The target was an ArsR-family transcriptional regulator from Pseudomonadota, or possibly one domain of it.

Target sequence: MLGDPTRLRILMYCLNQPRAVGDIAGSLGLSQTLVSHHLRLLRGARLMRGVRQSRQIFYEVADSHVSDVLTDMARHIQEDHAED

Starting nanobody, numbered sequentially along the chain: QVQLVESGGGSVQAGGSLRLSCAASGRTSDIKLTAWFRQAPGKERENVAVIRSSIDSAYYAESVKGRFTISRDNAKNTVYLQMNSLKPEDTAVYYCAAFLLLNTPEHPGKVYYYWGQGTQVTVSS

This is the structural model for those sequences.
């Protein structure tokens, strides 16, 4: 029933290095508008932060919240097959 | 496919230590992170610690910071959880999980995850 959790896909893609919006969108097959929307929500919830580098903002996972996201995912594992 | 086998669980008195192992086999080079979770009776499964596959960086739940250490031995495809200063509230089944992000012709950037069977940790007062 639940759709693919785009939030988790973005978080996983940015986990090991900061990524720009265009890179995230291209690599995950998502529109830049959709990615920007999720990044705004993730920044507001302090799950991600922006890092300015030259003329771009790169997004990385905020240290304090990875465990919370994974705990939330574990609660929903039998309802959602998108992670497999 | 990835298979995970936990070991090292058992019974110990409060204040004691245990080291859990999570041995991975299969497509282990695609793993982005490995995590330990635990589930106590009547509670929801919760993340305890996370280690990334490509850099030496770890995340911990607040309840275990300073007591638990996650580490990785890439030569053995094994992730460890060193648990020190154990308390009765640490009693739970401990599971390891591996998370992969793969591009396939059918599924660009899809998350895959695999769980081990779990290992019991019991801490008595």
């Amino acid at each position: 029933m639940l759709g693919d959790p785009t939030r988790l896909r973005i978080l996983m893609y940015c986990l090991n290095q900061p990524r720009a919006v265009g890179d995230i969108a291209g690599s995950l097959g998502l529109s830049q508008t959709l990615v920007s929307h999720h990044l705004r929500l993730l920044r507001g919830a302090r799950l991600m932060r922006g890092v300015r580098q030259s003329r771009q903002i790169f997004y990385e996972v905020a240290d304090s919240h990875v465990s919370d996201v994974l705990t939330d995912m574990a609660r929903h594992i039998q309802e959602d097959h998108a992670e497999d | 496919q990835v298979q995970l086998v936990e070991s090292g669980g058992g019974s110990v008195q409060a204040g004691g230590s245990l080291r859990l192992s999570c041995a991975a086999s299969g497509r282990t080079s695609d793993i982005k992170l490995t995590a330990w979770f635990r589930q106590a009776p009547g509670k929801e499964r919760e993340n305890v610690a996370v280690i990334r596959s490509s850099i030496d960086s770890a995340y911990y739940a607040e309840s275990v910071k300073g007591r638990f250490t996650i580490s990785r031995d890439n030569a053995k495809n094994t992730v460890y959880l060193q648990m020190n200063s154990l308390k009765p509230e640490d009693t739970a089944v401990y599971y390891c999980a591996a998370f992969l992000l793969l591009n396939t012709p059918e599924h660009p950037g899809k998350v895959y995850y695999y769980w081990g069977q779990g290992t019991q940790v019991t801490v008595s007062s």

Every structure described here, and every gain, loss or tie, was computed rather than measured.

The first candidate was V50D+L100I+K110M. The binder's Val50 rested on the target's Leu70, while Leu100 grazed target Met12 and Lys110 grazed target Ala82 and Asp84. Under this variant, interaction was predicted to be disfavoured. No reliable pose emerged. A carboxylate against leucine was a plausible cost, though the three replacements could not be separated.

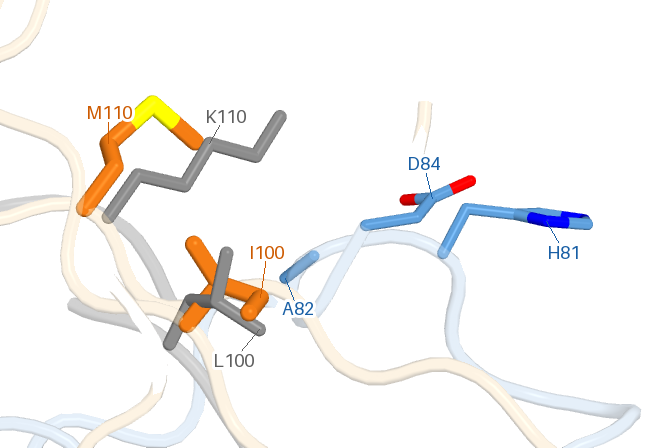
K110M+L100I on the earlier pose near target His81, Ala82 and Asp84, with old side chains gray, new ones orange and target residues blue. Here and below, any dashes link polar atoms that lie close in one sampled model; only those that persist from model to model count as bonds in the text.

R52W+I55R altered CDR2, where Arg52 lay against the target's Leu15 and Asn16 and hydrogen-bonded to the Leu15 backbone; Ile55 had no steady partner. Per the model, binding moved downward. The complex could not be placed with confidence, leaving the cause open.

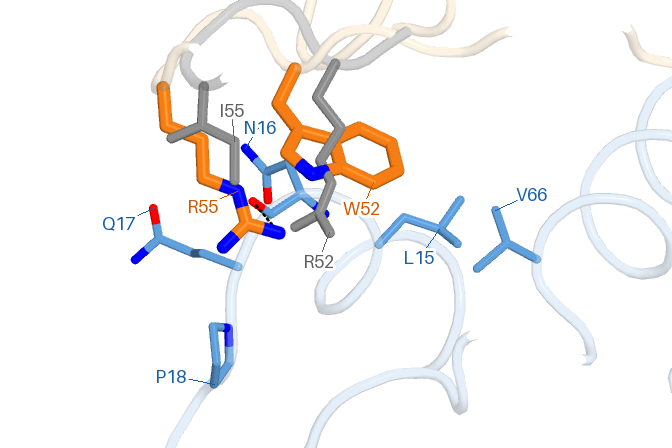
R52W+I55R beside target Leu15, Asn16 and Val66.

In Y59T+P108V, the binder gave up a tyrosine touching the target's Asp63 and Val66, and a proline whose backbone bonded to target Arg9. The prediction flagged a possible affinity loss. The pose was uncertain; shorter reach at 59 or a more flexible CDR3 could have contributed.

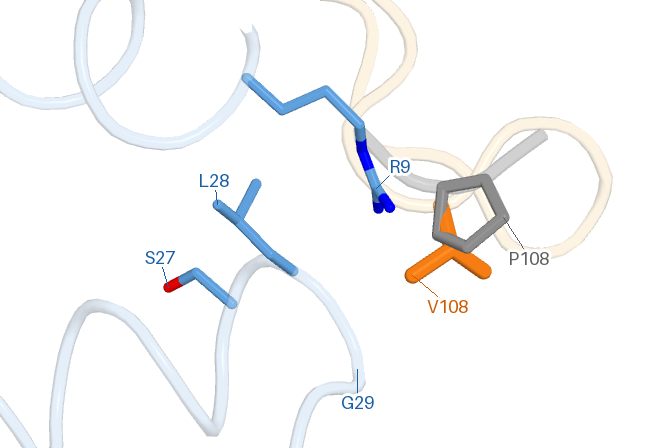
P108V near target Arg9, Ser27 and Leu28.

L33I+R52F replaced Leu33 of CDR1, which met the target's Met12 and Leu15, along with Arg52 beside target Leu15 and Asn16. The target was expected to find this a looser partner. No dependable arrangement resulted. Isoleucine branches nearer the backbone than leucine and may have fitted less well.

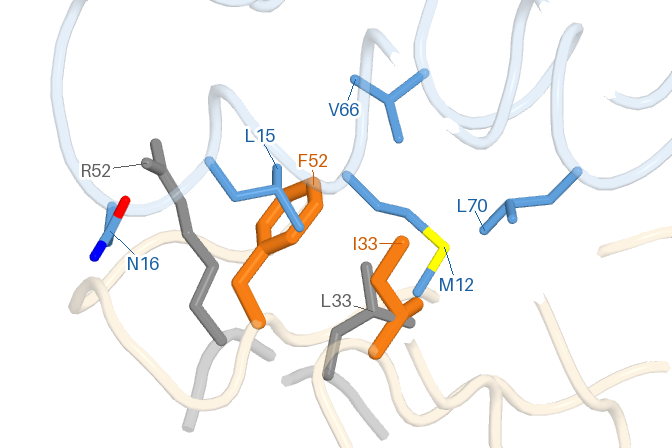
L33I+R52F among target Met12, Leu15 and Asn16.

R52I+L100H again removed Arg52 and its bond to the target's Leu15, together with Leu100, which skimmed target Met12. Predicted interaction was essentially unaffected. Ile52 still touched Leu15, and His100 had no lasting contact, suggesting that the arginine's charge and hydrogen bond were dispensable.

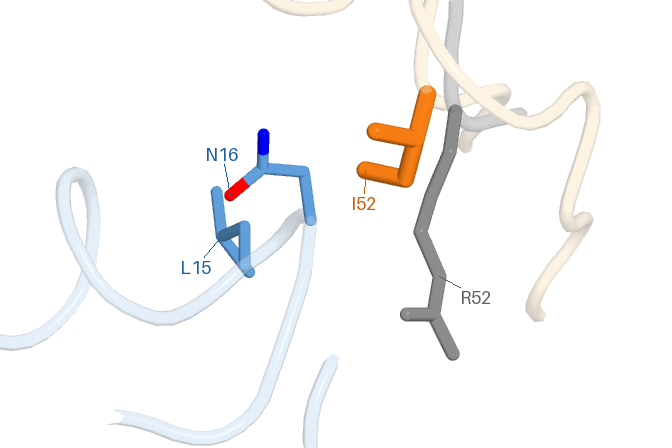
R52I beside target Leu15 and Asn16.

L33F+L101Y enlarged two binder leucines that shared the target's Met12, with Leu33 also reaching target Leu15 and Leu101 target Tyr13. Modelled binding fell below that of the working design. The pose was unresolved, perhaps because two rings crowded one methionine.

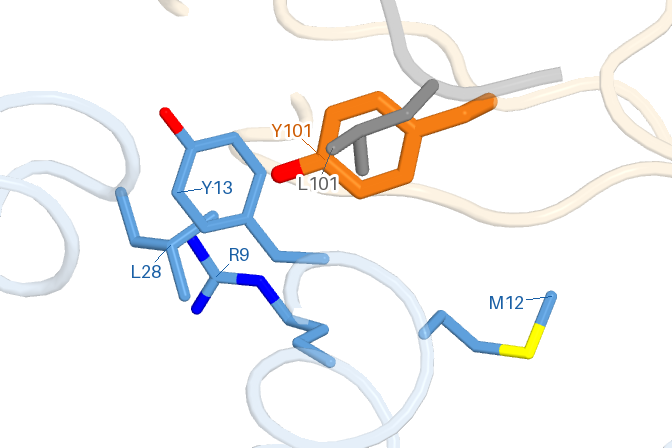
L101Y near target Arg9, Met12 and Tyr13.

Y59T+F99N shortened Tyr59, beside the target's Asp63 and Val66, and replaced Phe99 of CDR3, which covered target Met12, Leu70 and Met73. A possible drop in affinity was predicted. No convincing complex formed in the model. A small amide seemed poorly suited to that nonpolar patch, although Y59T had already appeared in a losing candidate.

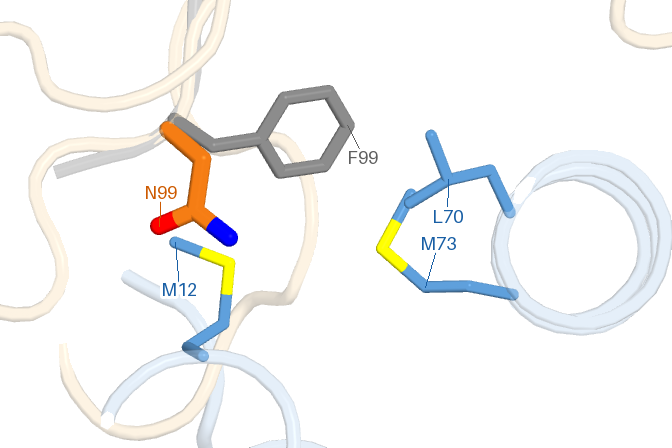
F99N on the earlier pose, facing target Met12, Leu70 and Met73.

R52F+D56S+K110T changed Arg52, at the target's Leu15 and Asn16, and two peripheral residues: Asp56 had no regular partner, and Lys110 brushed target Ala82 and Asp84. The target was predicted to find it much the same partner. Phe52 kept both neighbours without the hydrogen bond, Ser56 and Thr110 stayed clear, and binder Asn103 gained a bond to the backbone of target Ser27. This tolerance of Phe52 cast suspicion on L33I in the earlier pairing.

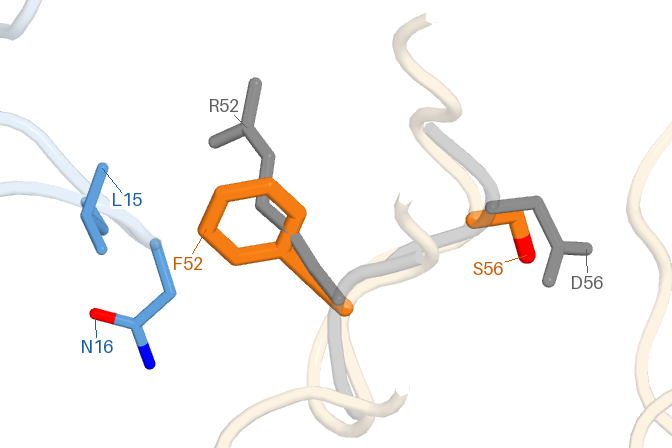
R52F+D56S near target Leu15 and Asn16.

R52K+F99Y made two conservative replacements, of the arginine on the target's Leu15 and Asn16 and the phenylalanine on its Met12, Leu70 and Met73. The model disfavoured the interaction. It offered no trustworthy pose, but burying a hydroxyl in the nonpolar patch might have been costly.

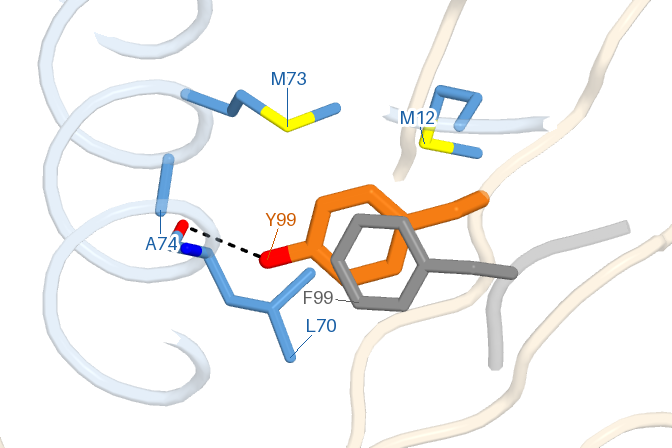
F99Y facing target Met12, Leu70 and Met73.

G109H+Y112N acted on CDR3, where the Gly109 backbone bonded to the target's Arg9 and Tyr112 just reached target Glu83. Computed binding declined. The placement was doubtful; glycine may have allowed a loop shape that larger residues resist.

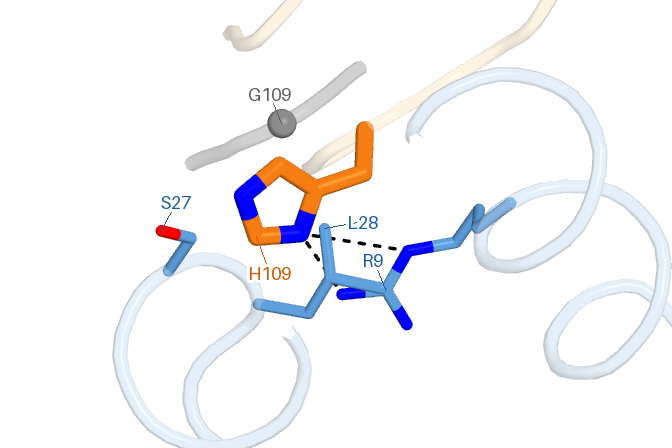
G109H near target Arg9, Ser27 and Leu28.

K32Q+N103L+Y112E replaced three marginal residues of the binder: Lys32 near the target's Met12 and Asn16, Asn103 near its Ser27, and Tyr112 near its Glu83. The prediction signalled an affinity gain, and this became the working design. In a shifted pose, Gln32 lay on Met12 and formed side-chain and backbone hydrogen bonds with Asn16, Leu103 met target Tyr13, and Glu112 made no steady contact. Binder Ser53 and Ser54 also bonded to Asn16. Together these contacts apparently outweighed the losses, which included binder Glu44's salt bridge to target Arg75 and binder Asn47's backbone bond with target Thr71.

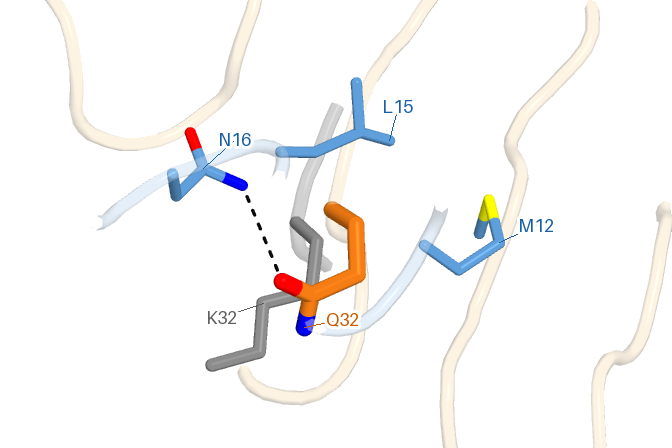
K32Q beside target Met12, Leu15 and Asn16.

R52K+F99T+G109R followed. The binder's Arg52 now bridged to the target's Asp63 as well as holding Leu15, Phe99 touched target Met73 and Ile77, and Gly109 still bonded to target Arg9. The candidate was expected to be a far looser partner. It had no credible pose. Lost nonpolar bulk and a positive charge beside Arg9 were both possible causes.

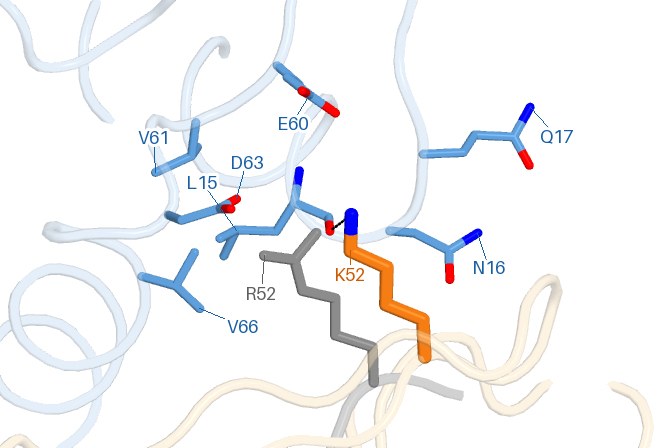
R52K near target Leu15, Asn16 and Asp63.

S54D+Y59L+F99H changed the binder's contacts with target Asn16, Ser67 and the Met73–Ile77 pair, respectively. Interaction was computed to be less favourable. The pose shifted: Asp54 bonded to Asn16, Leu59 met target Asp63 and Val66, and His99 kept only Met73. Binder Asn47 regained its Thr71 bond, but Gln32 left target Met12, and both it and Ser53 lost a bond to Asn16. Thinner packing and a disturbed polar network probably combined.

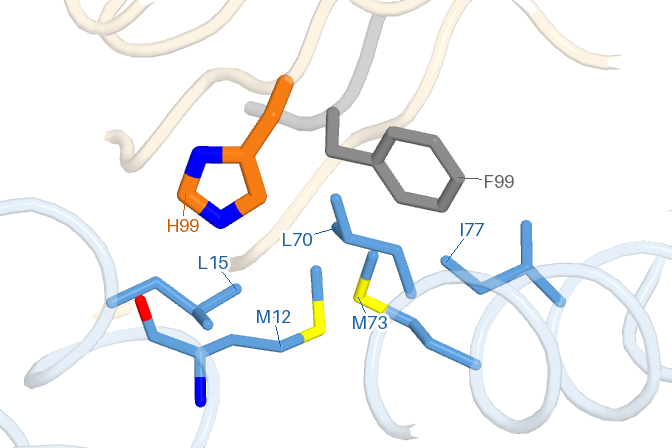
F99H near target Leu70, Met73 and Ile77.

L103W+G109D replaced the leucine on the target's Tyr13 and the glycine bonded to its Arg9. Per the model, binding fell steeply. No firm pose was found, although aspartate might have paired with arginine. With histidine and arginine also appearing at 109 only in losing candidates, loop geometry seemed more relevant than charge, though tryptophan's bulk could have contributed.

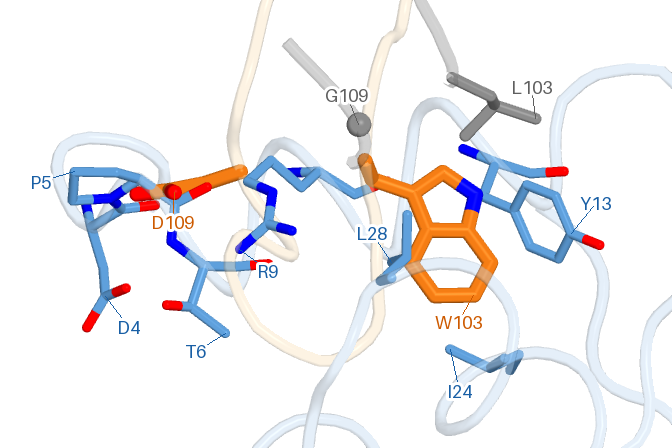
L103W+G109D on the earlier pose near target Arg9, Tyr13 and Leu28.

V50M+F99D+P108Y altered Val50 on the target's Leu70, Phe99 on its Met73 and Ile77, and Pro108, which bonded to target Arg9 and leaned on Leu28. The model warned of a large affinity loss. The arrangement was undetermined, but a charge among nonpolar side chains was a likely liability.

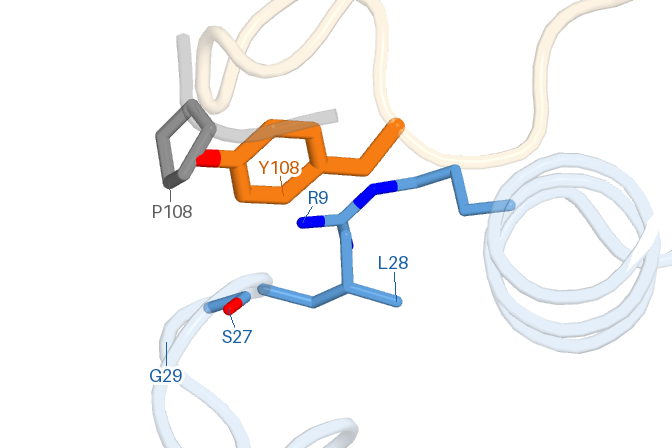
P108Y on the earlier pose near target Arg9 and Leu28.

I55R+V111I changed Ile55, against the target's Asn16, and Val111, against its Leu8, Arg9 and Met12. The target was predicted to find this a tighter partner, and both replacements were carried forward. Ile111 kept the same neighbours, while Arg55 only skirted target Asn16, Gln17, Pro18 and Glu60. The contacts did not explain the gain, though the extra carbon at 111 may have filled space better.

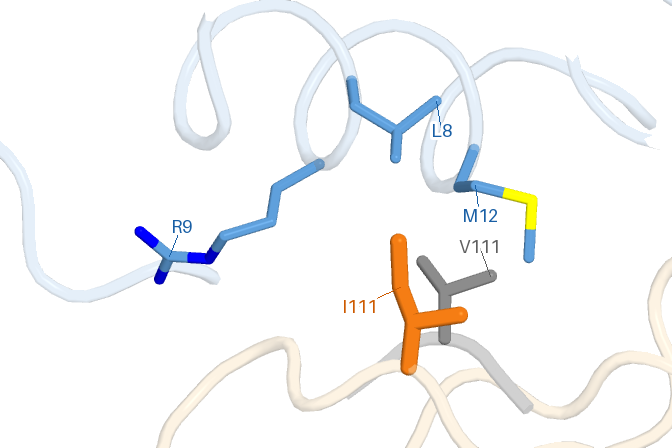
V111I against target Leu8, Arg9 and Met12.

R52W+S54R replaced Arg52, then touching the target's Leu15 and Leu70 and bonded to the Leu15 backbone, and Ser54, bonded to target Asn16. The model favoured the interaction, making this the working design. Trp52 preserved the Leu15 bond and spread across target Asn16, Asp63 and Val66, while Arg54 retained the backbone bond to Asn16. Binder Arg55 also bonded to Leu15 and Glu44 recovered target Arg75, although a few contacts lapsed, including Ser53's bond to Asn16. An indole offers both a broad face and a hydrogen-bond donor, which may have helped. Yet Trp52 with Arg55 had fared worse in the starting nanobody, so the surrounding residues evidently mattered.

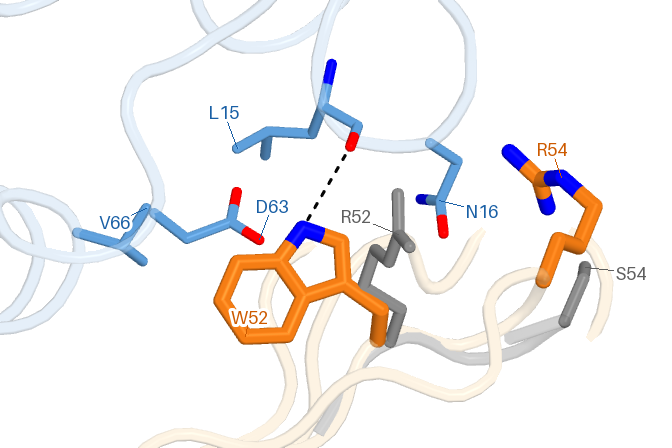
R52W+S54R, with the old binder laid onto the new pose, near target Leu15, Asn16, Asp63 and Val66.

S57R+F99L changed Ser57, at the edge of the target's Asp63, and Phe99, on its Leu70 and Met73. Modelled binding moved downward. This happened although Arg57 formed a salt bridge with Asp63 and Leu99 added target Met12 to the old contacts. Binder Trp52 lost its packing on target Asn16, but the contacts gave no clear explanation.

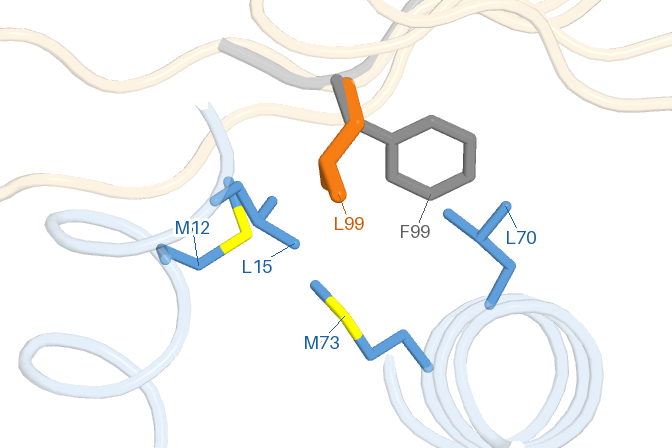
F99L among target Met12, Leu70 and Met73.

R55S+F99Y replaced Phe99, still on the target's Leu70 and Met73, and Arg55, which by then bonded to the Leu15 backbone, touched Asn16 and bridged to Asp63 of the target. A large loss of affinity was predicted. Ser55 reached nothing consistently, and Tyr99 traded Leu70 for target Met12. The binder's Gln32, Leu33 and Trp52 each lost a contact too. Removing the arginine's links and adding a hydroxyl to the nonpolar patch may both have hurt.

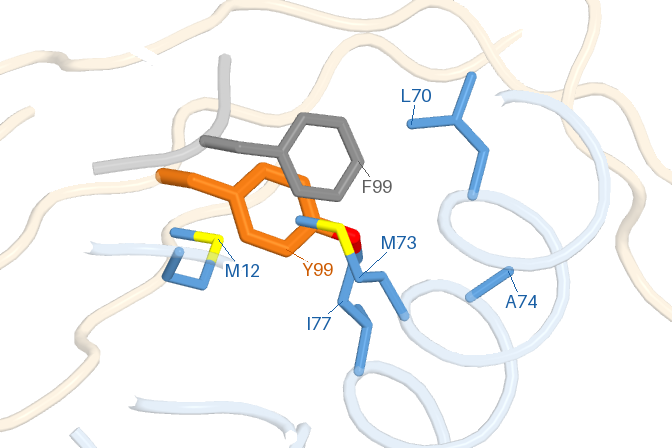
F99Y near target Met12, Leu70 and Met73.

The best design therefore carried K32Q+R52W+S54R+I55R+N103L+V111I+Y112E. It was predicted to be far better than the starting nanobody, with a confidently modelled interface.

Final sequence: QVQLVESGGGSVQAGGSLRLSCAASGRTSDIQLTAWFRQAPGKERENVAVIWSRRDSAYYAESVKGRFTISRDNAKNTVYLQMNSLKPEDTAVYYCAAFLLLLTPEHPGKIEYYWGQGTQVTVSS

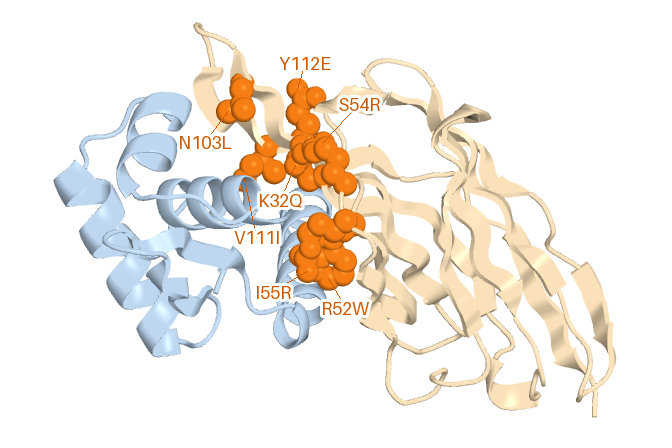
The final complex, with the target pale blue, the binder pale orange and the replaced side chains as orange spheres.

The predictions favoured nonpolar coverage of the target's helices, using binder Leu33, Phe37, Val50 and Phe99 around target Leu70, Leu101 and Leu103 on target Tyr13, and Ile111 against target Leu8 and Met12. At the target's Leu15, Asn16 and Asp63, they favoured side chains that both pack and donate hydrogen bonds: Gln32, Trp52 and Arg55, supported by the backbone of binder positions 53 and 54. Binder Pro108 and Gly109 held target Arg9 through their backbones, while framework Glu44 and Asn47 paired with target Arg75 and Ser67.

Every candidate that altered binder Phe99, Leu33, Val50, Tyr59, Pro108 or Gly109 fared worse, although none of these replacements was tested alone. The predictions thus argued against polar groups in the nonpolar patch, against disturbing the proline–glycine pair, and against assuming that one more salt bridge would improve a design.